# Helix 1 and helix 4 of a minibinder against a bacteriophage protein

The target was a bacteriophage protein, and the binder a 73-residue minibinder.

Target sequence: MSCDKKRLAFVYLFEYKYMQSDEKPLFWVGSSKKDLCALPAEVRQFFGHALDVAQRGSHHQAAKVLRSFGGAGVLEIVEDDAAGTYRAVYTVRYREAVFVLHCFQKKSKCGIATPSEEMDIVRSRLKVVEILAKELRSGKTYH

Starting design: PSKMERVLKELIDDPEFFNFLSKSMQKRLRDFYQLEVRKGGNLNKKERETGHDFLHDLLIMMMMFFEEEAKKQ

Backbone model:
Amino acid sequence: MSCDKKRLAFVYLFEYKYMQSDEKPLFWVGSSKKDLCALPAEVRQFFGHALDVAQRGSHHQAAKVLRSFGGAGVLEIVEDDAAGTYRAVYTVRYREAVFVLHCFQKKSKCGIATPSEEMDIVRSRLKVVEILAKELRSGKTYH
Amino acid sequence: PSKMERVLKELIDDPEFFNFLSKSMQKRLRDFYQLEVRKGGNLNKKERETGHDFLHDLLIMMMMFFEEEAKKQ
Repeated sequence: MSCDKKRLAFVYLFEYKYMQSDEKPLFWVGSSKKDLCALPAEVRQFFGHALDVAQRGSHHQAAKVLRSFGGAGVLEIVEDDAAGTYRAVYTVRYREAVFVLHCFQKKSKCGIATPSEEMDIVRSRLKVVEILAKELRSGKTYH
Repeated sequence: PSKMERVLKELIDDPEFFNFLSKSMQKRLRDFYQLEVRKGGNLNKKERETGHDFLHDLLIMMMMFFEEEAKKQ
């Protein structure tokens, strides 16, 4: 089965699963759901609320645009805890879904900049999302 | 066969994708495929609910698969 055909299978299954909803579905990329579920309960609740707001077409007040990802649409939300700072990165630019790209903890060491390794994960996942969103918009059908 | 049946069968028959799945997901994929074949798409309420949970998890695994493929390039 070619890579192109696997992407069309994804589009068919995605449309089959989510065609009946008025809200954007929430779609977890890679390990992002497992990573969010591993966070402290208060942090999980805060990020869950922010993602729910994004699903309704709004922006959480605390969400910031990550400008290094080319324009509005990639957001970061940050929540502090005694053990460190937690971050969730997600998209709002796609009509088809809110894609949760990455959830992680940054230890309080220097605490000022997001590590480049975490942003490389975001970039990699966003490339896949971009391809799949383009396929979702194309109207091509699985044969 | 229905489009759903064809999609599920082609995923099962793709060793690159199928072997990427956990044994649990492999079983769930085969089970849902067999259910679609047996019922001809006429699923009851419980079967539809199970199918929706499965499709959610399958789509997550497909995204993870695409991410891993992108890393090899």

Nothing here was tested at the bench: the structures, the contacts and every effect on binding are a model's predictions. Each design was made from the current lead, at first the starting design, and its edits were carried forward only if it was predicted to bind better.

## Helix 1 and the loop that follows it

The first design carried K3Q, near the start of the binder's helix 1. Incorporating K3Q was predicted not to alter affinity, and the lead stayed as it was. K3 had lain against the target's Y12 and Y142, with its side chain hydrogen-bonded to the backbone of Y142. Q3 kept all of these contacts, and the binder's E10 also came to rest on Y142. Glutamine is polar but uncharged, so the positive charge of lysine was probably not essential here.

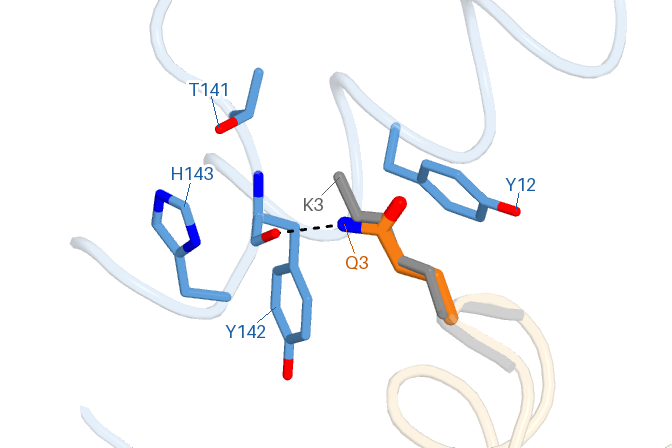
The edit K3Q, with the old side chain in gray, the new one in orange and the target's Y12, T141, Y142 and H143 in blue. In every panel, a dashed line is a polar contact in that particular model; the description keeps to bonds found in a majority of the models.

The next design combined V7I, in helix 1, with D14L, in the loop after it. Per the model, the pair probably left recognition of the target intact, and neither edit was kept. V7 had sat on the target's Y12, L13 and Y142; I7, one methylene larger, held these and added A9. D14 had touched M1 and formed a salt bridge with K6. L14 could form no such bridge but still lay against both residues, while the binder's E69 picked up a salt bridge with K6. That replacement may have offset the lost charge pair.

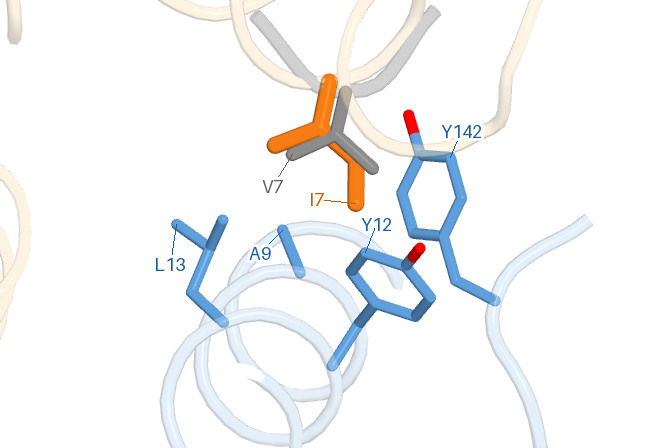
The edit V7I beside the target's A9, Y12, L13 and Y142.

E10Y, in helix 1, was then paired with M63V, in helix 4. It is these two edits whose consequences for binding are reported here: binding was predicted to hold, without improving on the lead. E10 had formed a salt bridge with the target's K5, a hydrogen bond with Y142 and a contact with M1. Y10 gave up the salt bridge but lay against K5, K6 and Y142. The shorter V63 kept F10, F27 and L132 and lost V29 and V128. The prediction apparently tolerated this exchange of charge for aromatic surface together with a smaller hydrophobic side chain, though neither edit was judged alone.

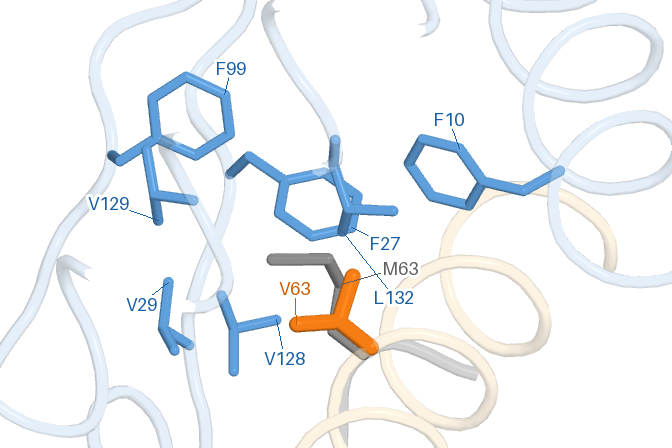
The edit M63V beside the target's F10, F27, V29, F99, V128, V129 and L132.

## The middle of helix 4 and the face of helix 1

R6S, in helix 1, was joined to L59W, in the middle of helix 4. R6S and L59W vs. the current lead: far weaker, by prediction, and both were dropped. R6 had made only slight contact with the target's Y142 and H143. L59 had been buried among F10, L13, F14, K17, Y18 and F27. The model could not place either new side chain with confidence. Tryptophan is much bulkier than leucine and may not have fitted among so many neighbors, but the design did not separate its effect from that of R6S.

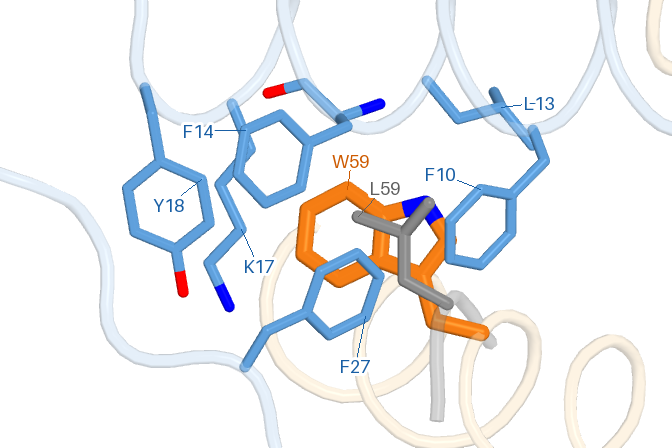
The edit L59W beside the target's F10, L13, F14, K17, Y18 and F27.

K3F returned to the start of helix 1. Binding of the binder after K3F was predicted to be on par with that of the current lead, which was retained. The aromatic ring of F3 still lay on the target's Y12, but the contact with Y142 and the hydrogen bond to its backbone were gone. Contact between two aromatic side chains may have made up for the loss, and the hydrogen bond looked dispensable in the prediction.

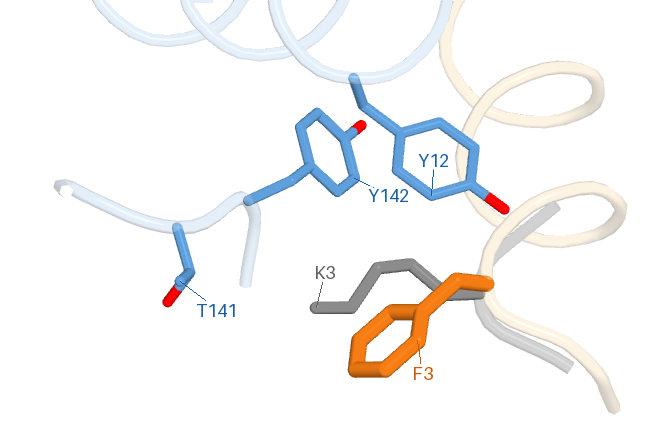
The edit K3F beside the target's Y12, T141 and Y142.

R6K exchanged one positively charged side chain for another in helix 1. When introduced into this binder, R6K was predicted to have no effect on binding to the target, and R6 stayed. Arginine and lysine alike only grazed Y142 and H143, at the target's C-terminal end. With the charge preserved and so little contact at stake, a small effect is unsurprising.

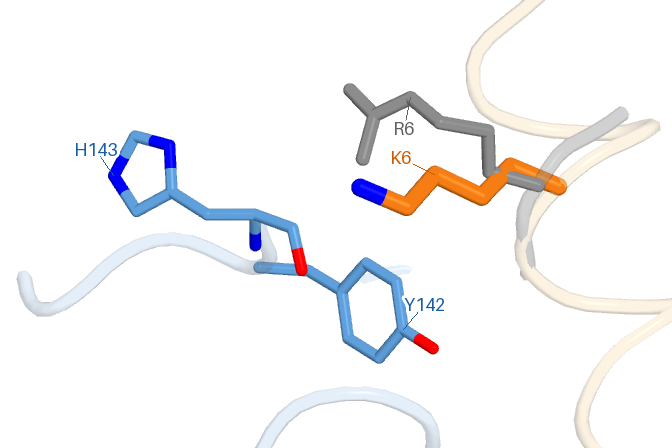
The edit R6K beside the target's Y142 and H143.

The following design combined V7Y in helix 1, F17Y in helix 2 and I60L in helix 4. Incorporating the three was predicted to reduce affinity, and none was retained. Y7 touched the target's L8, A9 and Y12 but no longer L13 or Y142. Elsewhere, K3 lost its contact and hydrogen bond with Y142, and E10 lost M1. Y17 gained a fuller contact with K6, whereas L60, like I60, made only light contact, with F27 and W28. The larger, more polar tyrosine at position 7 may have disturbed the packing of helix 1, but the other two edits could have contributed.

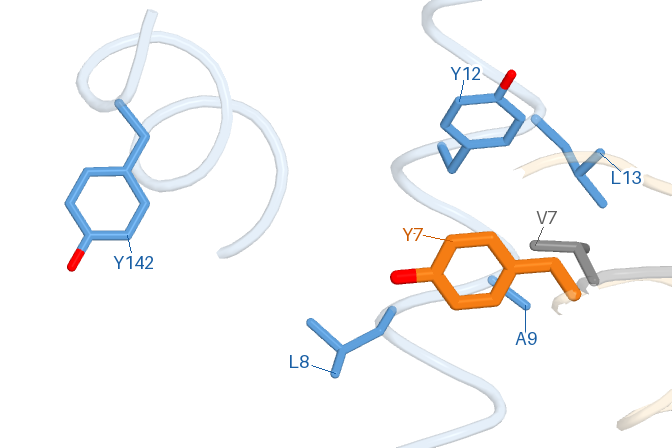
The edit V7Y beside the target's L8, A9, Y12, L13 and Y142.

## Helix 1 and the far end of helix 4

V7I and L11F, both in helix 1, were brought together with A70L, near the end of helix 4. Per the model, this combination probably enhanced recognition of the target, and all three edits were carried into a new lead. I7 reached A9 as well as Y12, L13 and Y142. F11 stayed on M1, as L11 had. The largest change was at position 70, where alanine had only brushed V128 and leucine now lay against K127, V128 and I131. The added hydrophobic surface is a plausible source of the gain, but this design alone could not divide the credit.

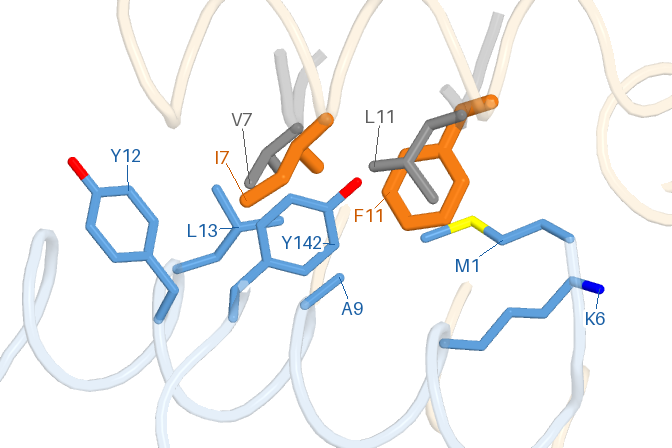
The edits V7I and L11F beside the target's M1, K6, A9, Y12, L13 and Y142.

I7V put valine back at position 7 of the new lead. It is I7V whose consequences for binding are reported here: binding was predicted to hold, and isoleucine stayed for the time being. V7 lost the contact with A9 but kept Y12, L13 and Y142, while F11 moved onto A9 and K3 regained Y142. Valine and isoleucine are both compact and greasy, which probably made them interchangeable here.

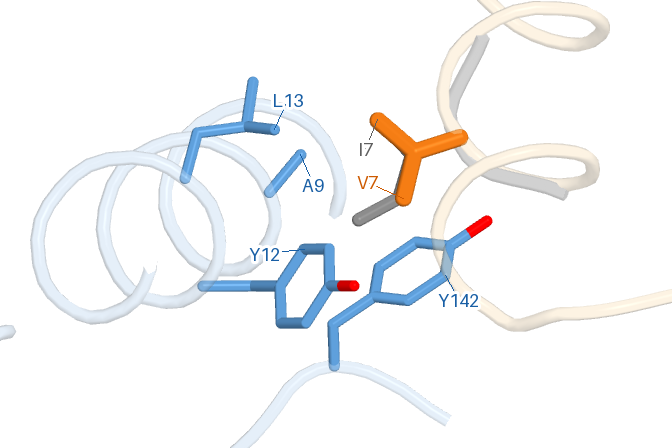
The edit I7V beside the target's A9, Y12, L13 and Y142.

I7G removed the side chain at the same position. I7G vs. the current lead: far weaker, by prediction, and it was rejected. Isoleucine's contacts with the target's A9, Y12, L13 and Y142 had no confident replacement. Glycine offers no hydrophobic side chain and also loosens a helix, so both the contacts and the shape of helix 1 may have suffered.

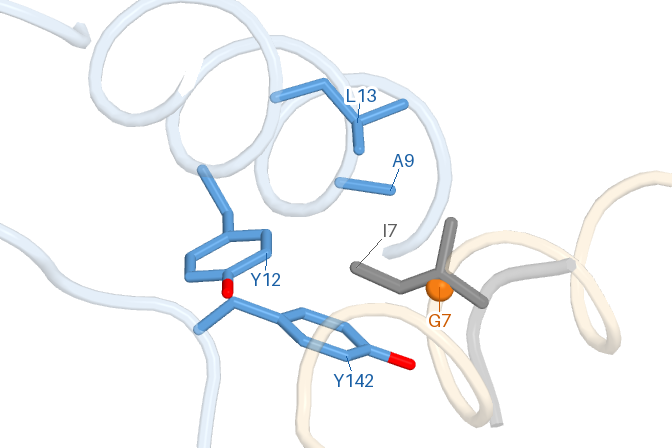
The edit I7G beside the target's A9, Y12, L13 and Y142.

I7V and F11L, in helix 1, were next combined with N44S, in a binder loop. Binding of the binder after these edits was predicted to be on par with that of the current lead, which did not change. V7 kept all four of isoleucine's neighbors, L11 still touched M1, and position 44 had no steady contact with the target before or after. Since A70L was the only one of the lead's three edits still present, it probably accounted for much of the earlier predicted gain, although N44S slightly clouds that reading.

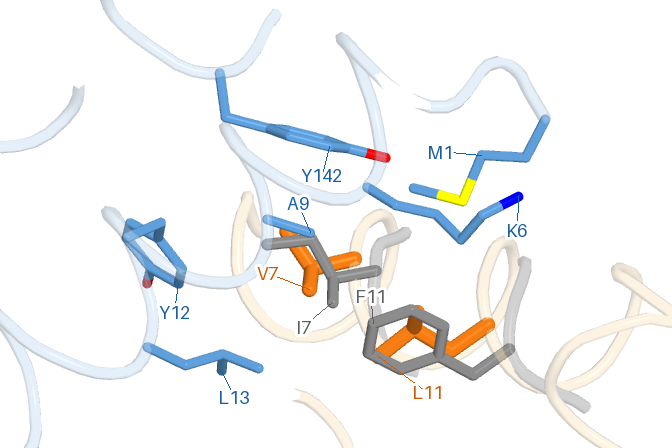
The edits I7V and F11L beside the target's M1, K6, A9, Y12, L13 and Y142.

## The edge around Y142 and K6

K3D placed an acidic side chain at the start of helix 1. When introduced into this binder, K3D was predicted to impair binding to the target, and K3 was kept. D3 still met Y12 but lost the hydrogen bond to the backbone of Y142. K3F had lost that bond too with no predicted cost, so the switch from positive to negative charge is the likelier cause.

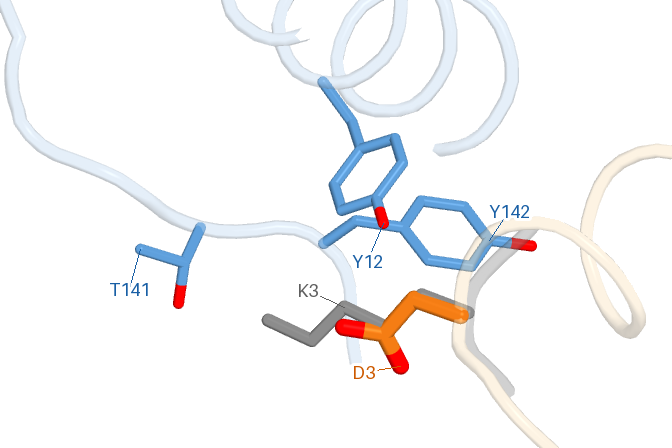
The edit K3D beside the target's Y12, T141 and Y142.

D14I changed the loop after helix 1. Incorporating D14I was predicted to reduce affinity, and D14 stayed. I14 kept the contact with the target's M1 but lost the salt bridge with K6 and gained no other contact there. The earlier D14L, tolerated alongside V7I, had also lost the bridge but still touched K6. Losing K6 altogether may therefore be what mattered.

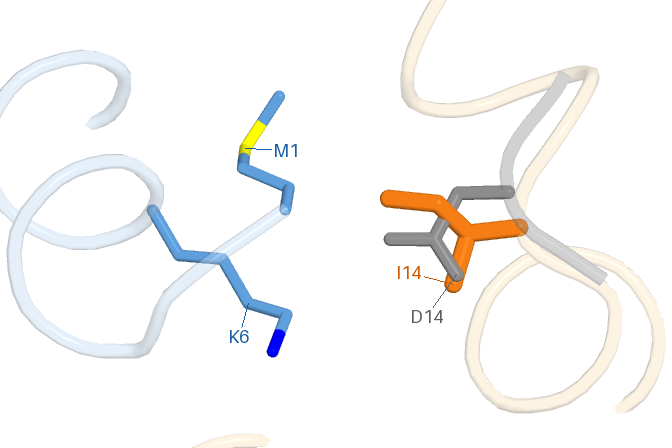
The edit D14I beside the target's M1 and K6.

## Helix 4 and the residues it faces

L59I and F66E both altered helix 4. Per the model, the two together probably impaired recognition of the target, and by a wide margin; neither was kept. I59 lost F14 and K17 but held F10, L13, Y18 and F27. F66 had rested on K6, R7, F10 and L132; E66 formed a salt bridge with R7 and touched V128 instead. Putting a charge where an aromatic ring had met hydrophobic residues was probably costly, yet the share due to L59I remains unknown.

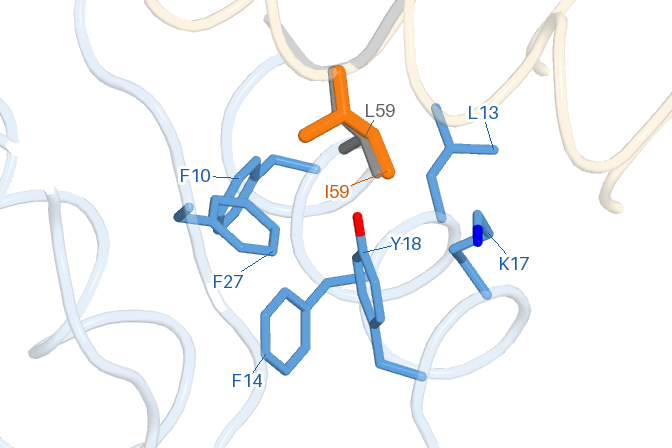
The edit L59I beside the target's F10, L13, F14, K17, Y18 and F27.

I7V was then combined with M64E, on helix 4. It is these edits whose consequences for binding are reported here: binding was predicted to improve, and the design became the current lead, with V7 and E64. I7V alone had made no predicted difference in the same background, so the gain points to M64E. The contacts do not explain it: E64 touched the target's G30 just as M64 had. A new hydrogen bond from the backbone of M4 to Y12 also appeared, in helix 1.

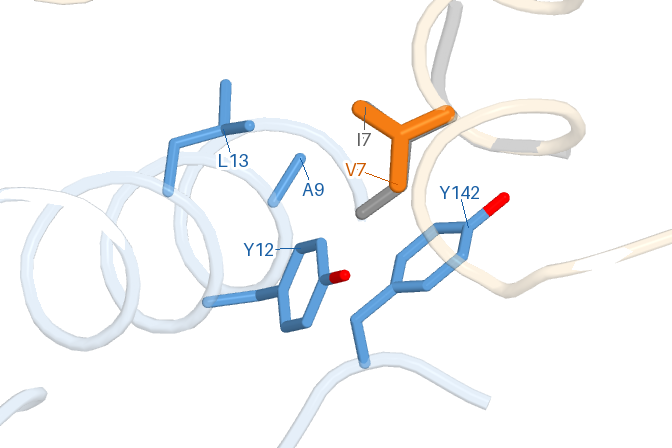
The edit I7V beside the target's A9, Y12, L13 and Y142.

H56E was made alone, in helix 4. H56E vs. the current lead: stronger, by prediction, and E56 was carried forward. H56 had formed a hydrogen bond with the target's Y18. E56 gave that up for a salt bridge with K33, and the neighboring I60 settled on W28. The pairing of opposite charges is the likely reason.

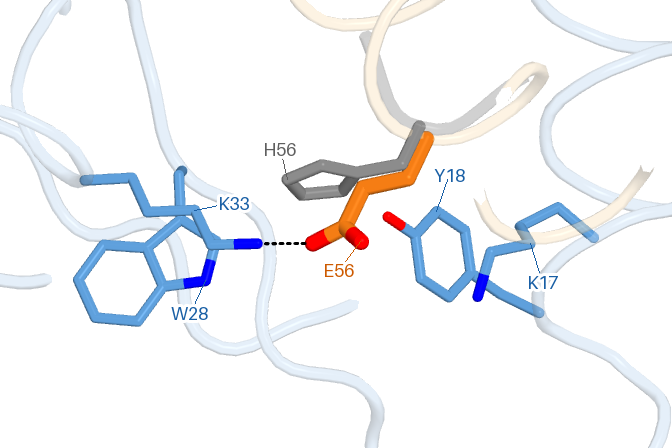
The edit H56E beside the target's K17, Y18, W28 and K33.

K3M, in helix 1, was combined with E56D and F66W, in helix 4. Binding of the binder after these edits was predicted to be far worse than that of the current lead, and all three were discarded. M3 kept Y12 and Y142 without the hydrogen bond. D56, one methylene shorter than glutamate, exchanged K33 for a salt bridge with K17 and a hydrogen bond with Y18. W66 kept every neighbor of F66 and added V128. The contacts do not account for so large a drop; the loss of K33 and the bulk of tryptophan are both possible causes.

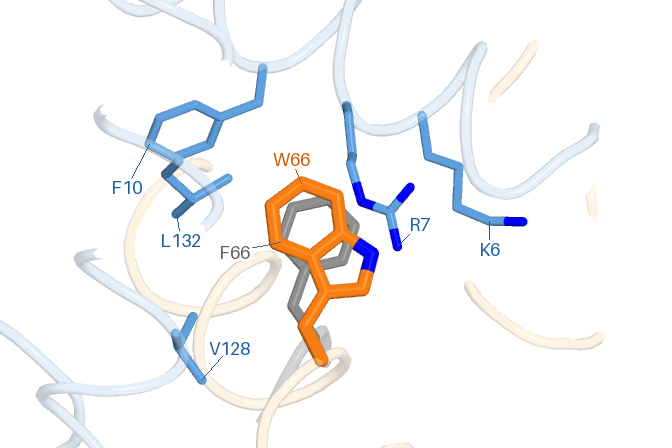
The edit F66W beside the target's K6, R7, F10, V128 and L132.

H52D, L59Y and F66Q changed three helix 4 positions at once. When introduced into this binder, they were predicted to impair binding severely, and the lead was left unchanged. H52 had touched K17, L59 had been enclosed by F10, L13, F14, K17 and F27, and F66 had covered K6, R7, F10 and L132. None of the replacements could be placed with confidence. Two of them put polar groups where hydrophobic side chains had been, a probable though unseparated cause.

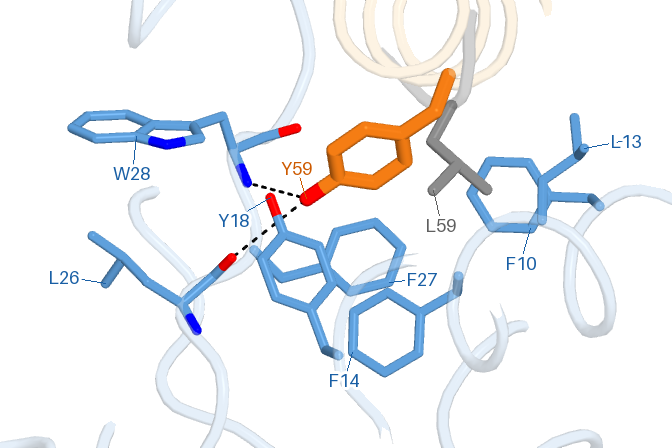
The edit L59Y beside the target's F10, L13, F14, Y18, L26, F27 and W28.

## The final design

The overall best was the design that introduced H56E. It differed from the starting design by L11F, H56E, M64E and A70L, kept the original V7, and was predicted to bind far better than the start.

Final design: PSKMERVLKEFIDDPEFFNFLSKSMQKRLRDFYQLEVRKGGNLNKKERETGHDFLEDLLIMMMEFFEEELKKQ

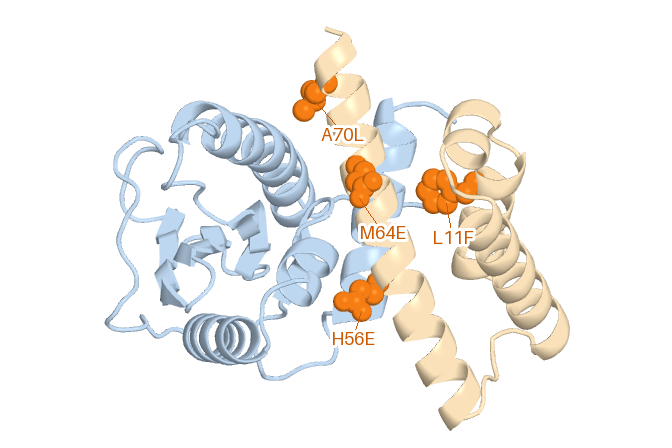
The whole final complex, with the target in pale blue, the binder in pale orange and the side chains that differ from the start as orange spheres.

## What this target wants from a binder

The predictions favor a two-helix grip. Helix 1 lies along the target's Y12, L13 and Y142, and helix 4 covers a hydrophobic surface that includes F10, F27, V128 and L132.

In helix 1, position 7 calls for a compact aliphatic side chain. Valine and isoleucine were equivalent, glycine was predicted to be very damaging, and tyrosine appeared only in a weaker combination. Position 3 is more permissive, accepting lysine, glutamine or phenylalanine, but aspartate is best avoided. At position 14, aspartate is the safe choice for its salt bridge with the target's K6; leucine passed in one pairing, while isoleucine alone was predicted to weaken binding.

In helix 4, the predictions favor leaving L59 and F66 alone. Every design that changed either one was predicted to be far worse, whether the newcomer was bulkier, polar, charged or, at position 59, merely a differently branched aliphatic. Those edits always came in company, so the cost of each remains uncertain. Near the end of the helix, leucine at position 70 probably helps by covering V128 and I131.

Charge appears to serve best at the rim. Glutamate at position 56 suits the target's K33, and the shorter aspartate should not be assumed to replace it, although it was tried only alongside other edits. Glutamate at position 64 also seems favorable, for reasons the contacts do not show. The broad lesson is to keep the center of the interface hydrophobic and well fitted, and to place acidic side chains where they can meet the target's lysines.